The binder covers a surface of helices, loops and neighbouring strands on its target, a heavy-metal-associated domain-containing protein from Thermoplasmata. Small polar and hydrophobic side chains lie among acidic and basic ones across this patch.

Target sequence: MVNTVLKIEGMMCEGCVSSVKSALEAVEGVSSAEVNLKKGTATVSHDNVPQEKLIGAVVDAGFRASVKKGLFS

Starting antibody Fv: VH: EVQLVESGAEVVKPGASVKMSCKASGYTSTNAVIHWIKQTPGQGLEWIGAIFTSNGFTSYTQKFKVKATLTSDKSSSTAYMQLSSLTSEDSAVYFCARAVYLESGIKRYWGQGTSVTVSS VL: DIVMTQSPASLTVSLGQRATISCRASKSIRFGDYDLVHWYQQRPGQPPKLLIYLGSRLASGVPARFNGSGSGTDFTLNIHPVEEEDAATYYCQHQYNVPFTFGSGTKLEIK

In silico complex, binder last:
């Protein structure tokens, strides 16, 4: 089980949070997604899902996502 | 297998409304983003909007905000689009689509299209 | 709205050769390491089929002869070698922000 932190742009409200959470949790191999509106982040617990699938799910939902820089600092 | 089945062709008069459906079947999550796309011979593809079936949240291209209304019914796995105040410019094929994120990659499923013809 | 300008409108390519289709966004659609552009194939009488997502990633079941690349605003779909089944219309689409606009399409014919 691996955690990936995504930076997400375009979330404006709790409805957006619910949408991002639902989109990420619909990806095969994702166990959970915890979305933080204030920080503009999502912490995704998954079974080695490639990052582009996670990013693709958020993008398909109408938001922008990237792996948060500093994960390796 | 995921399958999206759209409702049948519509021939209608100017000023009328139509409501079309997009029913998901097969193994699918109830949490989906359903996109709606218009195709006309001269204009190609236009994104109309999308609906999240989990919470009913919608987004639209500005020109379609008054024209189109997106709804969904989770109990029947069906999304709907209503088009109002129809004109000849609304004559088109309308697709619904959703993505599925599989271990093998990303796949996007499309309905077969609903043809709408507005004639006087 | 971000405008996607696609060229050429049509092209004819010999079997086994390379087809190159271009798409330009009116502003950068890159976010992080990915261009938020997708490519679709549409055969006559069929719905579109996703080929490439996030600029360069192959969709499930798409053969490696399809290749996407880009530079934030200028994107290319390459098909090499071109096969008979590739005769179709190809569209780019951005998903940077709403609305998710499409290019005008490129019709590919095989001779």

Binder residues carry HC for the heavy chain or LC for the light chain, and residues without either label belong to the target. Numbering runs sequentially along each chain rather than following an antibody scheme. All structures here are computed predictions, and the outcomes are calculated from their interfaces rather than measured.

## Variant 1

Problem: What do HC Y101P in CDR-H3 and LC G32L in CDR-L1 do to the starting design?

Solution: Predicted binding is weaker, so neither is kept. HC Tyr101 rests against Val27 and Ala57, hydrogen-bonds to Asp60 and pairs backbones with Glu28. Proline touches Val27 and Lys53 but makes neither bond, and HC Glu103 also loses its bond to Glu28. LC Leu32 gains packing on Lys7 and Ser66. Proline's missing backbone NH is a plausible cause, though the substitutions are not tested separately.

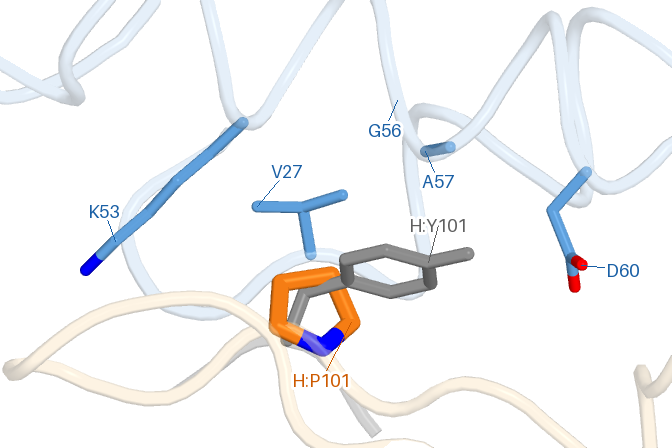
HC Y101P near Val27, Lys53, Ala57 and Asp60, with the old side chain gray, the new one orange and target residues blue. In every panel, a dashed line is a polar contact in that particular model; the text goes by what most predictions agree on, which may be fewer bonds.

## Variant 2

Problem: How does LC L54W in CDR-L2 fare?

Solution: It weakens predicted binding and is dropped. Tryptophan keeps leucine's contacts with Glu52 and Ile55 and adds Gly56. Elsewhere, LC Gln95 gains a bond to Asp60, but HC Asn55 loses Gly15 and LC Leu36 loses Arg64. The bulky ring may shift how the antibody sits on the helix.

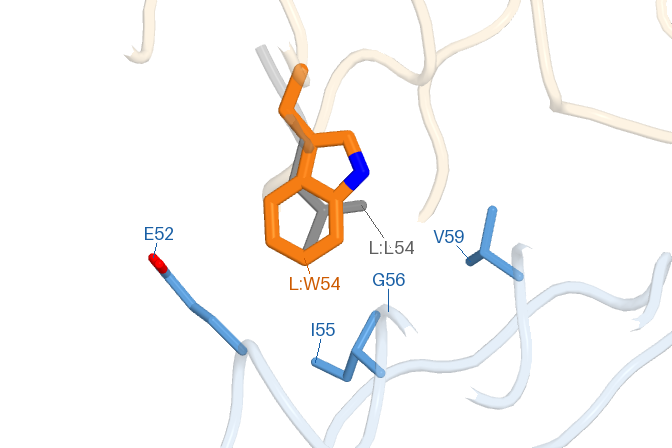
LC L54W beside Glu52, Ile55, Gly56 and Val59.

## Variant 3

Problem: What follows from HC R108L in CDR-H3 with LC F31Y in CDR-L1?

Solution: Predicted binding is about the same, and the start remains the running best. Leucine gives up the salt bridge from HC Arg108 to Asp60, while LC Tyr31 covers Glu9, Arg64, Ala65 and Ser66 just as phenylalanine does. Either the bridge contributes little or the tyrosine offsets its loss.

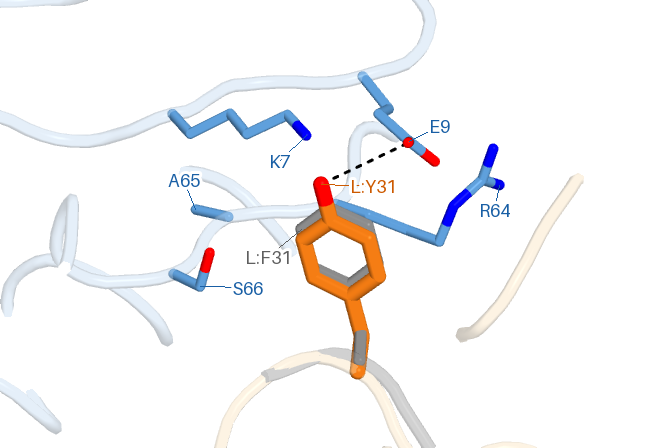
LC F31Y with Glu9, Arg64, Ala65 and Ser66.

## Variant 4

Problem: Does LC N97R in CDR-L3 make a difference?

Solution: Predicted binding hardly moves, so asparagine stays. Both side chains only graze Arg64, which probably leaves the added positive charge too peripheral to matter.

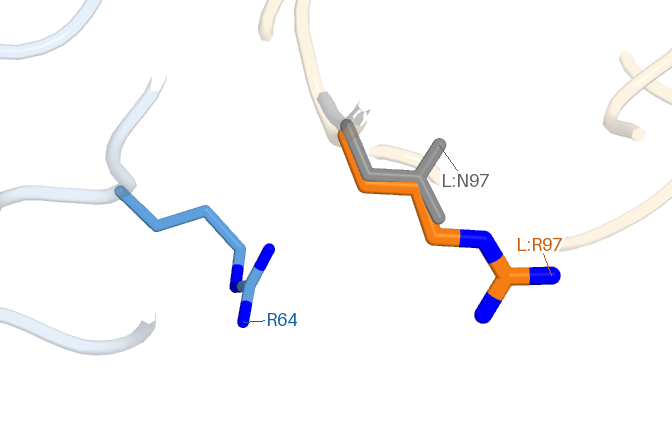
LC N97R near Arg64.

## Variant 5

Problem: What happens when CDR-L3 takes LC Y96R and LC F100L?

Solution: The pair gives weaker predicted binding and is discarded. LC Arg96 retains tyrosine's backbone bond and packing with Arg64 and adds a salt bridge to Glu9, but it also puts a positive charge beside Arg64. LC Leu100 loses phenylalanine's contact with Gly62, and the bond from HC Tyr101 to Asp60 disappears. Repulsion may outweigh the new bridge, although either substitution could contribute.

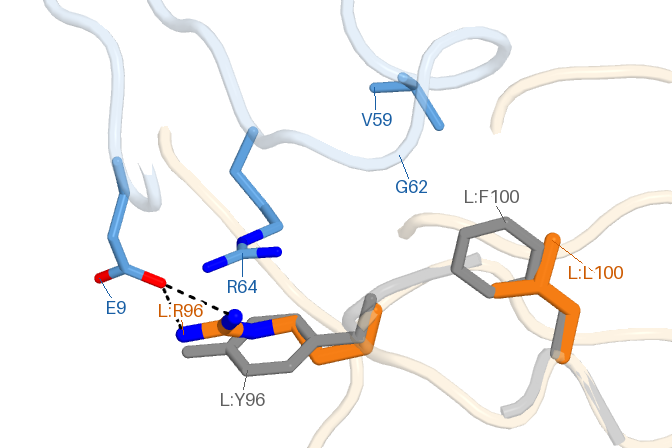
LC Y96R and LC F100L among Glu9, Val59, Gly62 and Arg64.

## Variant 6

Problem: How do LC L36F in CDR-L1 and LC Y96H in CDR-L3 compare with the running best?

Solution: Predicted binding is much weaker, and both are rejected. LC Leu36 lies against Val59 and Arg64, whereas phenylalanine meets Ile55 and Val59. LC His96 still touches Arg64 but lacks the backbone bond. HC Tyr101 and HC Glu103 also lose their backbone bonds to Glu28, suggesting a disturbance that spreads across the interface.

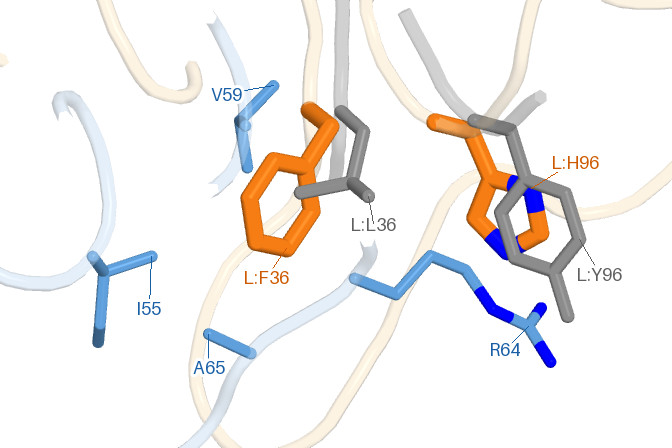
LC L36F and LC Y96H with Ile55, Val59, Arg64 and Ala65.

## Variant 7

Problem: What is the effect of HC F52V in CDR-H2?

Solution: Predicted binding is stronger, making this the running best. Phenylalanine contacts Ser19 and Ala61, while valine reaches only Ser19. LC Gln95 gains a hydrogen bond to Asp60 as HC Tyr101 loses its own, and LC Leu36 leaves Arg64. Removing the phenyl ring may let the interface settle differently, but the contacts alone do not explain the gain.

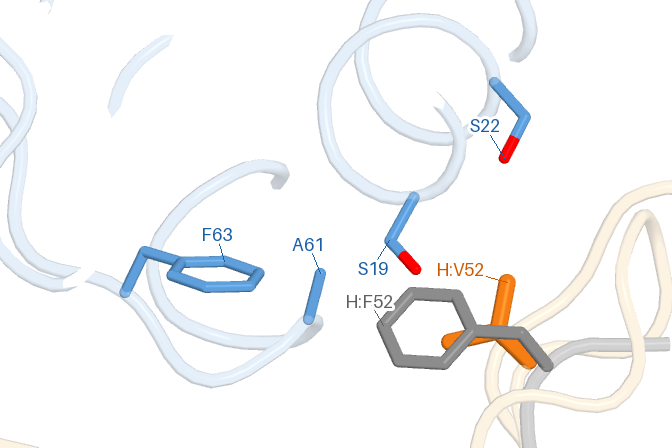
HC F52V near Ser19, Ser22, Ala61 and Phe63.

## Variant 8

Problem: What do LC Y96E and LC N97Y, neighbours in CDR-L3, do together?

Solution: They make predicted binding far weaker and are not kept. LC Glu96 forms a salt bridge with Arg64 in place of tyrosine's packing and backbone bond. LC Tyr97 finds no lasting partner, and LC Gln95 loses its bond to Asp60. Opposite charge seems a poor replacement for a ring lying against arginine, though the second substitution may share the blame.

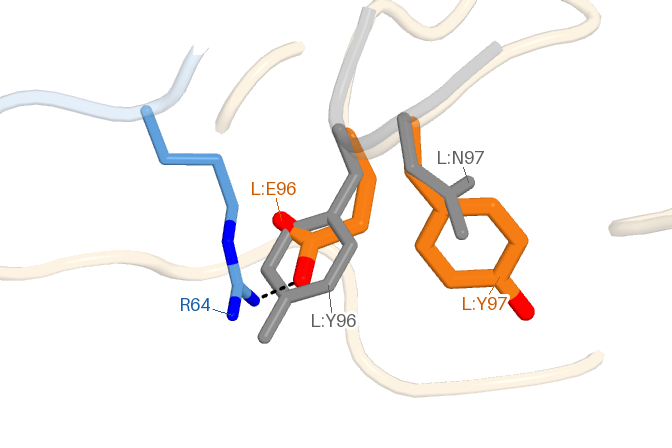
LC Y96E and LC N97Y beside Arg64.

## Variant 9

Problem: How does the design respond to HC N55D in CDR-H2?

Solution: Binding is predicted to be weaker, so asparagine remains. Both residues hydrogen-bond to Ser18 and Ser19, but aspartate trades a bond to the Gly15 backbone for one to the Ser19 backbone. A neutral amide, able to donate as well as accept, probably suits this uncharged patch better than a carboxylate that must shed water.

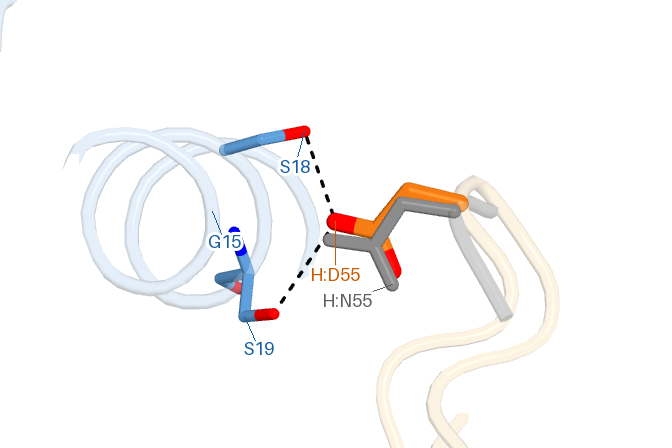
HC N55D with Gly15, Ser18 and Ser19.

## Variant 10

Problem: What comes of combining HC Y101F in CDR-H3 with LC L36R in CDR-L1?

Solution: Much weaker predicted binding leaves the running best unchanged. HC Phe101 loses tyrosine's bond to the Gly56 backbone, but keeps its packing and Glu28 pairing and adds Lys53. LC Arg36 exchanges leucine's packing on Val59 for a bond to the Ala65 backbone, and LC Gln95 lets go of Asp60. Placing a charge at a hydrophobic contact is a likely cost.

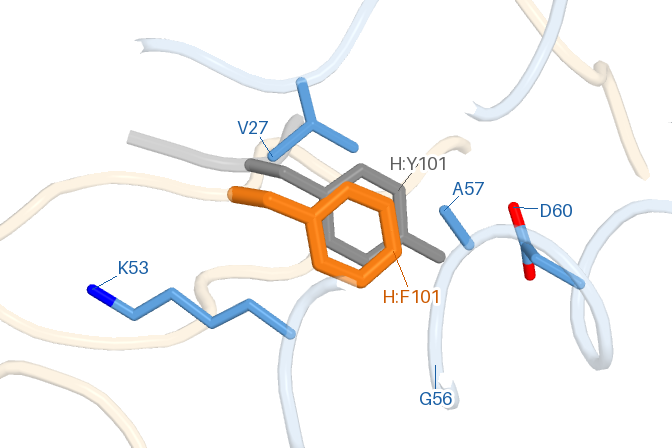
HC Y101F near Val27, Lys53, Gly56 and Ala57.

## Variant 11

Problem: What comes of combining HC Y101F with LC V98Y in CDR-L3?

Solution: Predicted binding is stronger, and both enter the running best. HC Phe101 makes the same contacts as in variant 10. LC Val98 has no stable contact, whereas tyrosine lies against Ala61 and Gly62 and hydrogen-bonds to the backbones of Asp60 and Ala61. That reach plausibly outweighs the contacts lost by LC Gln95 and HC Asn55, although its effect is not isolated. The result also points to LC L36R as the liability in variant 10.

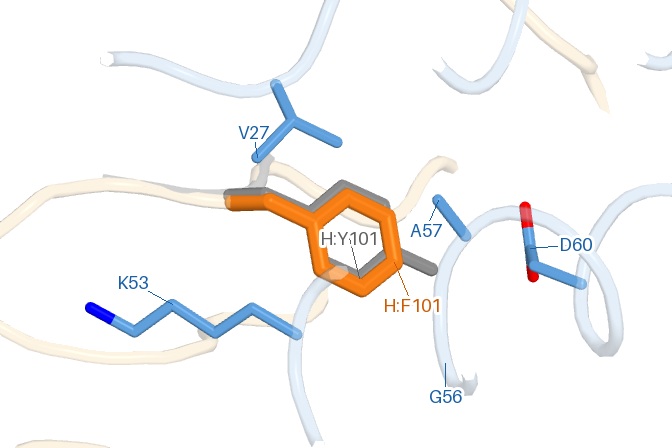
HC Y101F amid Val27, Lys53, Gly56, Ala57 and Asp60.

## Variant 12

Problem: How do HC I106V in CDR-H3 and LC F100N in CDR-L3 fare?

Solution: Together they strengthen predicted binding and are carried forward. Valine preserves isoleucine's contact with Lys53, while asparagine gives up phenylalanine's packing on Asp60 and Gly62. LC Gln95 regains Val59 and Asp60, HC Leu102 gains Glu28, and LC Tyr34 loses its bond to Gln51. Smaller side chains may give their neighbours room, but neither can be credited alone.

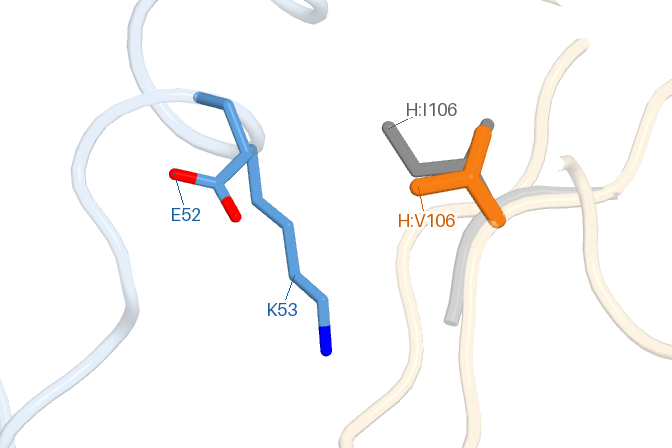
HC I106V beside Glu52 and Lys53.

## Variant 13

Problem: What happens when CDR-H3 takes HC A99V and HC F101I?

Solution: Predicted binding stays about level, and neither is adopted. Valine presses against Asp60, which alanine only brushes. Isoleucine loses Gly56 but retains Val27, Lys53, Ala57 and the backbone bond with Glu28. An aromatic ring therefore seems dispensable at HC position 101, at least in this pairing.

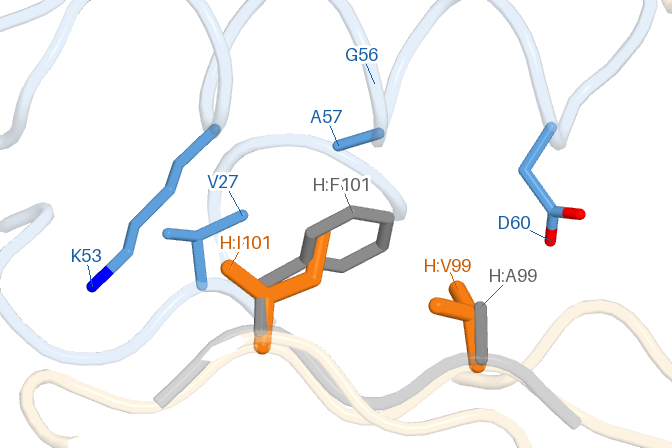
HC F101I and HC A99V with Val27, Lys53, Ala57 and Asp60.

## Variant 14

Problem: What does HC V52H in CDR-H2 do?

Solution: It leaves predicted binding essentially unchanged, so valine stays. Histidine keeps the Ser19 contact, touches Ala61 and hydrogen-bonds to Ser19 and the Ala61 backbone, while HC Ser54 loses its bond to Ser22. These changes may cancel. Since this polar ring matches valine, size alone is unlikely to explain variant 7.

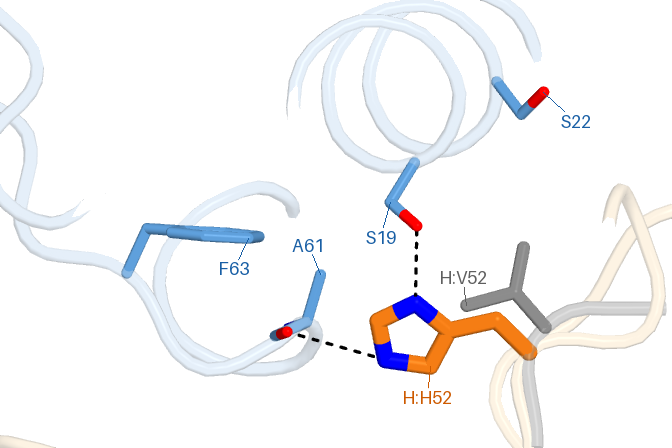
HC V52H near Ser19, Ser22, Ala61 and Phe63.

## Variant 15

Problem: What is the effect of HC A99Y in CDR-H3 with LC Y53S in the framework?

Solution: Predicted binding becomes weaker, and both are dropped. HC Tyr99 meets Asp60 more fully than alanine does, but LC Ser53 loses tyrosine's contact with Glu52. Although LC Tyr34 regains Gln51, the HC loses packing on Ser22, Glu28 and Lys53. Crowding by the new ring, removal of the old one, or both could be responsible.

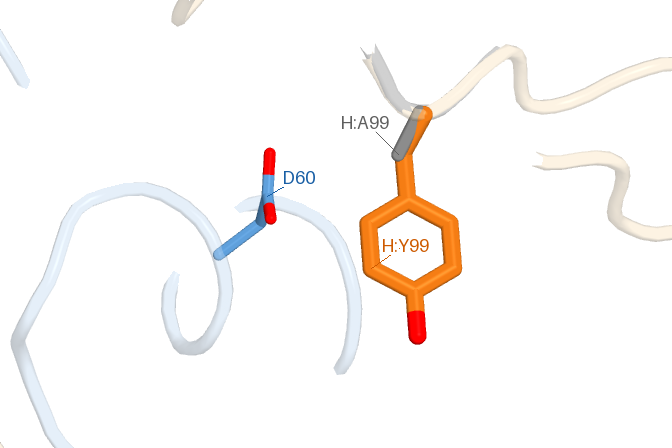
HC A99Y beside Asp60.

## The final design

Variant 12 is the overall best, carrying HC F52V, HC Y101F, HC I106V, LC V98Y and LC F100N. Its predicted binding is much stronger than the starting design's, and its interface is modelled with confidence.

Final sequences: VH: EVQLVESGAEVVKPGASVKMSCKASGYTSTNAVIHWIKQTPGQGLEWIGAIVTSNGFTSYTQKFKVKATLTSDKSSSTAYMQLSSLTSEDSAVYFCARAVFLESGVKRYWGQGTSVTVSS VL: DIVMTQSPASLTVSLGQRATISCRASKSIRFGDYDLVHWYQQRPGQPPKLLIYLGSRLASGVPARFNGSGSGTDFTLNIHPVEEEDAATYYCQHQYNYPNTFGSGTKLEIK

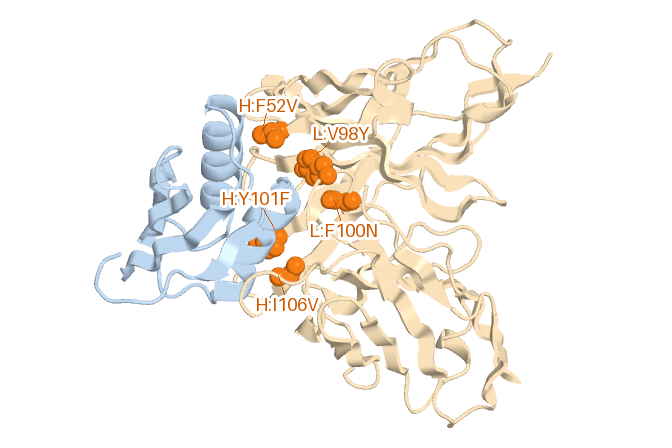
The final complex, with the target pale blue, the binder pale orange and side chains that differ from the start as orange spheres.

## What this target wants

On the HC side, the predictions favor a hydrophobic residue at position 101 that packs on Val27, Lys53 and Ala57 while its backbone pairs with Glu28. They prefer valine or histidine to phenylalanine at HC position 52, and neutral HC Asn55 beside Ser18 and Ser19. Asp60 is held by HC His35, HC Arg108 and LC Gln95, though the arginine may be replaceable.

On the LC side, they favor Tyr96 of that chain against the target's Arg64, LC Tyr98 reaching the backbone from Asp60 to Gly62, and leucines at LC positions 36 and 54 along the helix. Aromatic LC Phe31 covers the strands, while LC Tyr34 and LC Tyr53 meet Glu52. With LC Tyr98 present, the smaller HC Val106 and LC Asn100 are favored as a pair.

The predictions argue against aspartate at HC position 55 and tryptophan at LC position 54. Less certainly, because the substitutions come in pairs, they disfavor HC Pro101, a ring or positive charge at LC position 36, replacing LC Tyr96, and HC Tyr99 with LC Ser53. Overall, they favor well-fitted packing and hydrogen bonds to the target's backbone over added charge.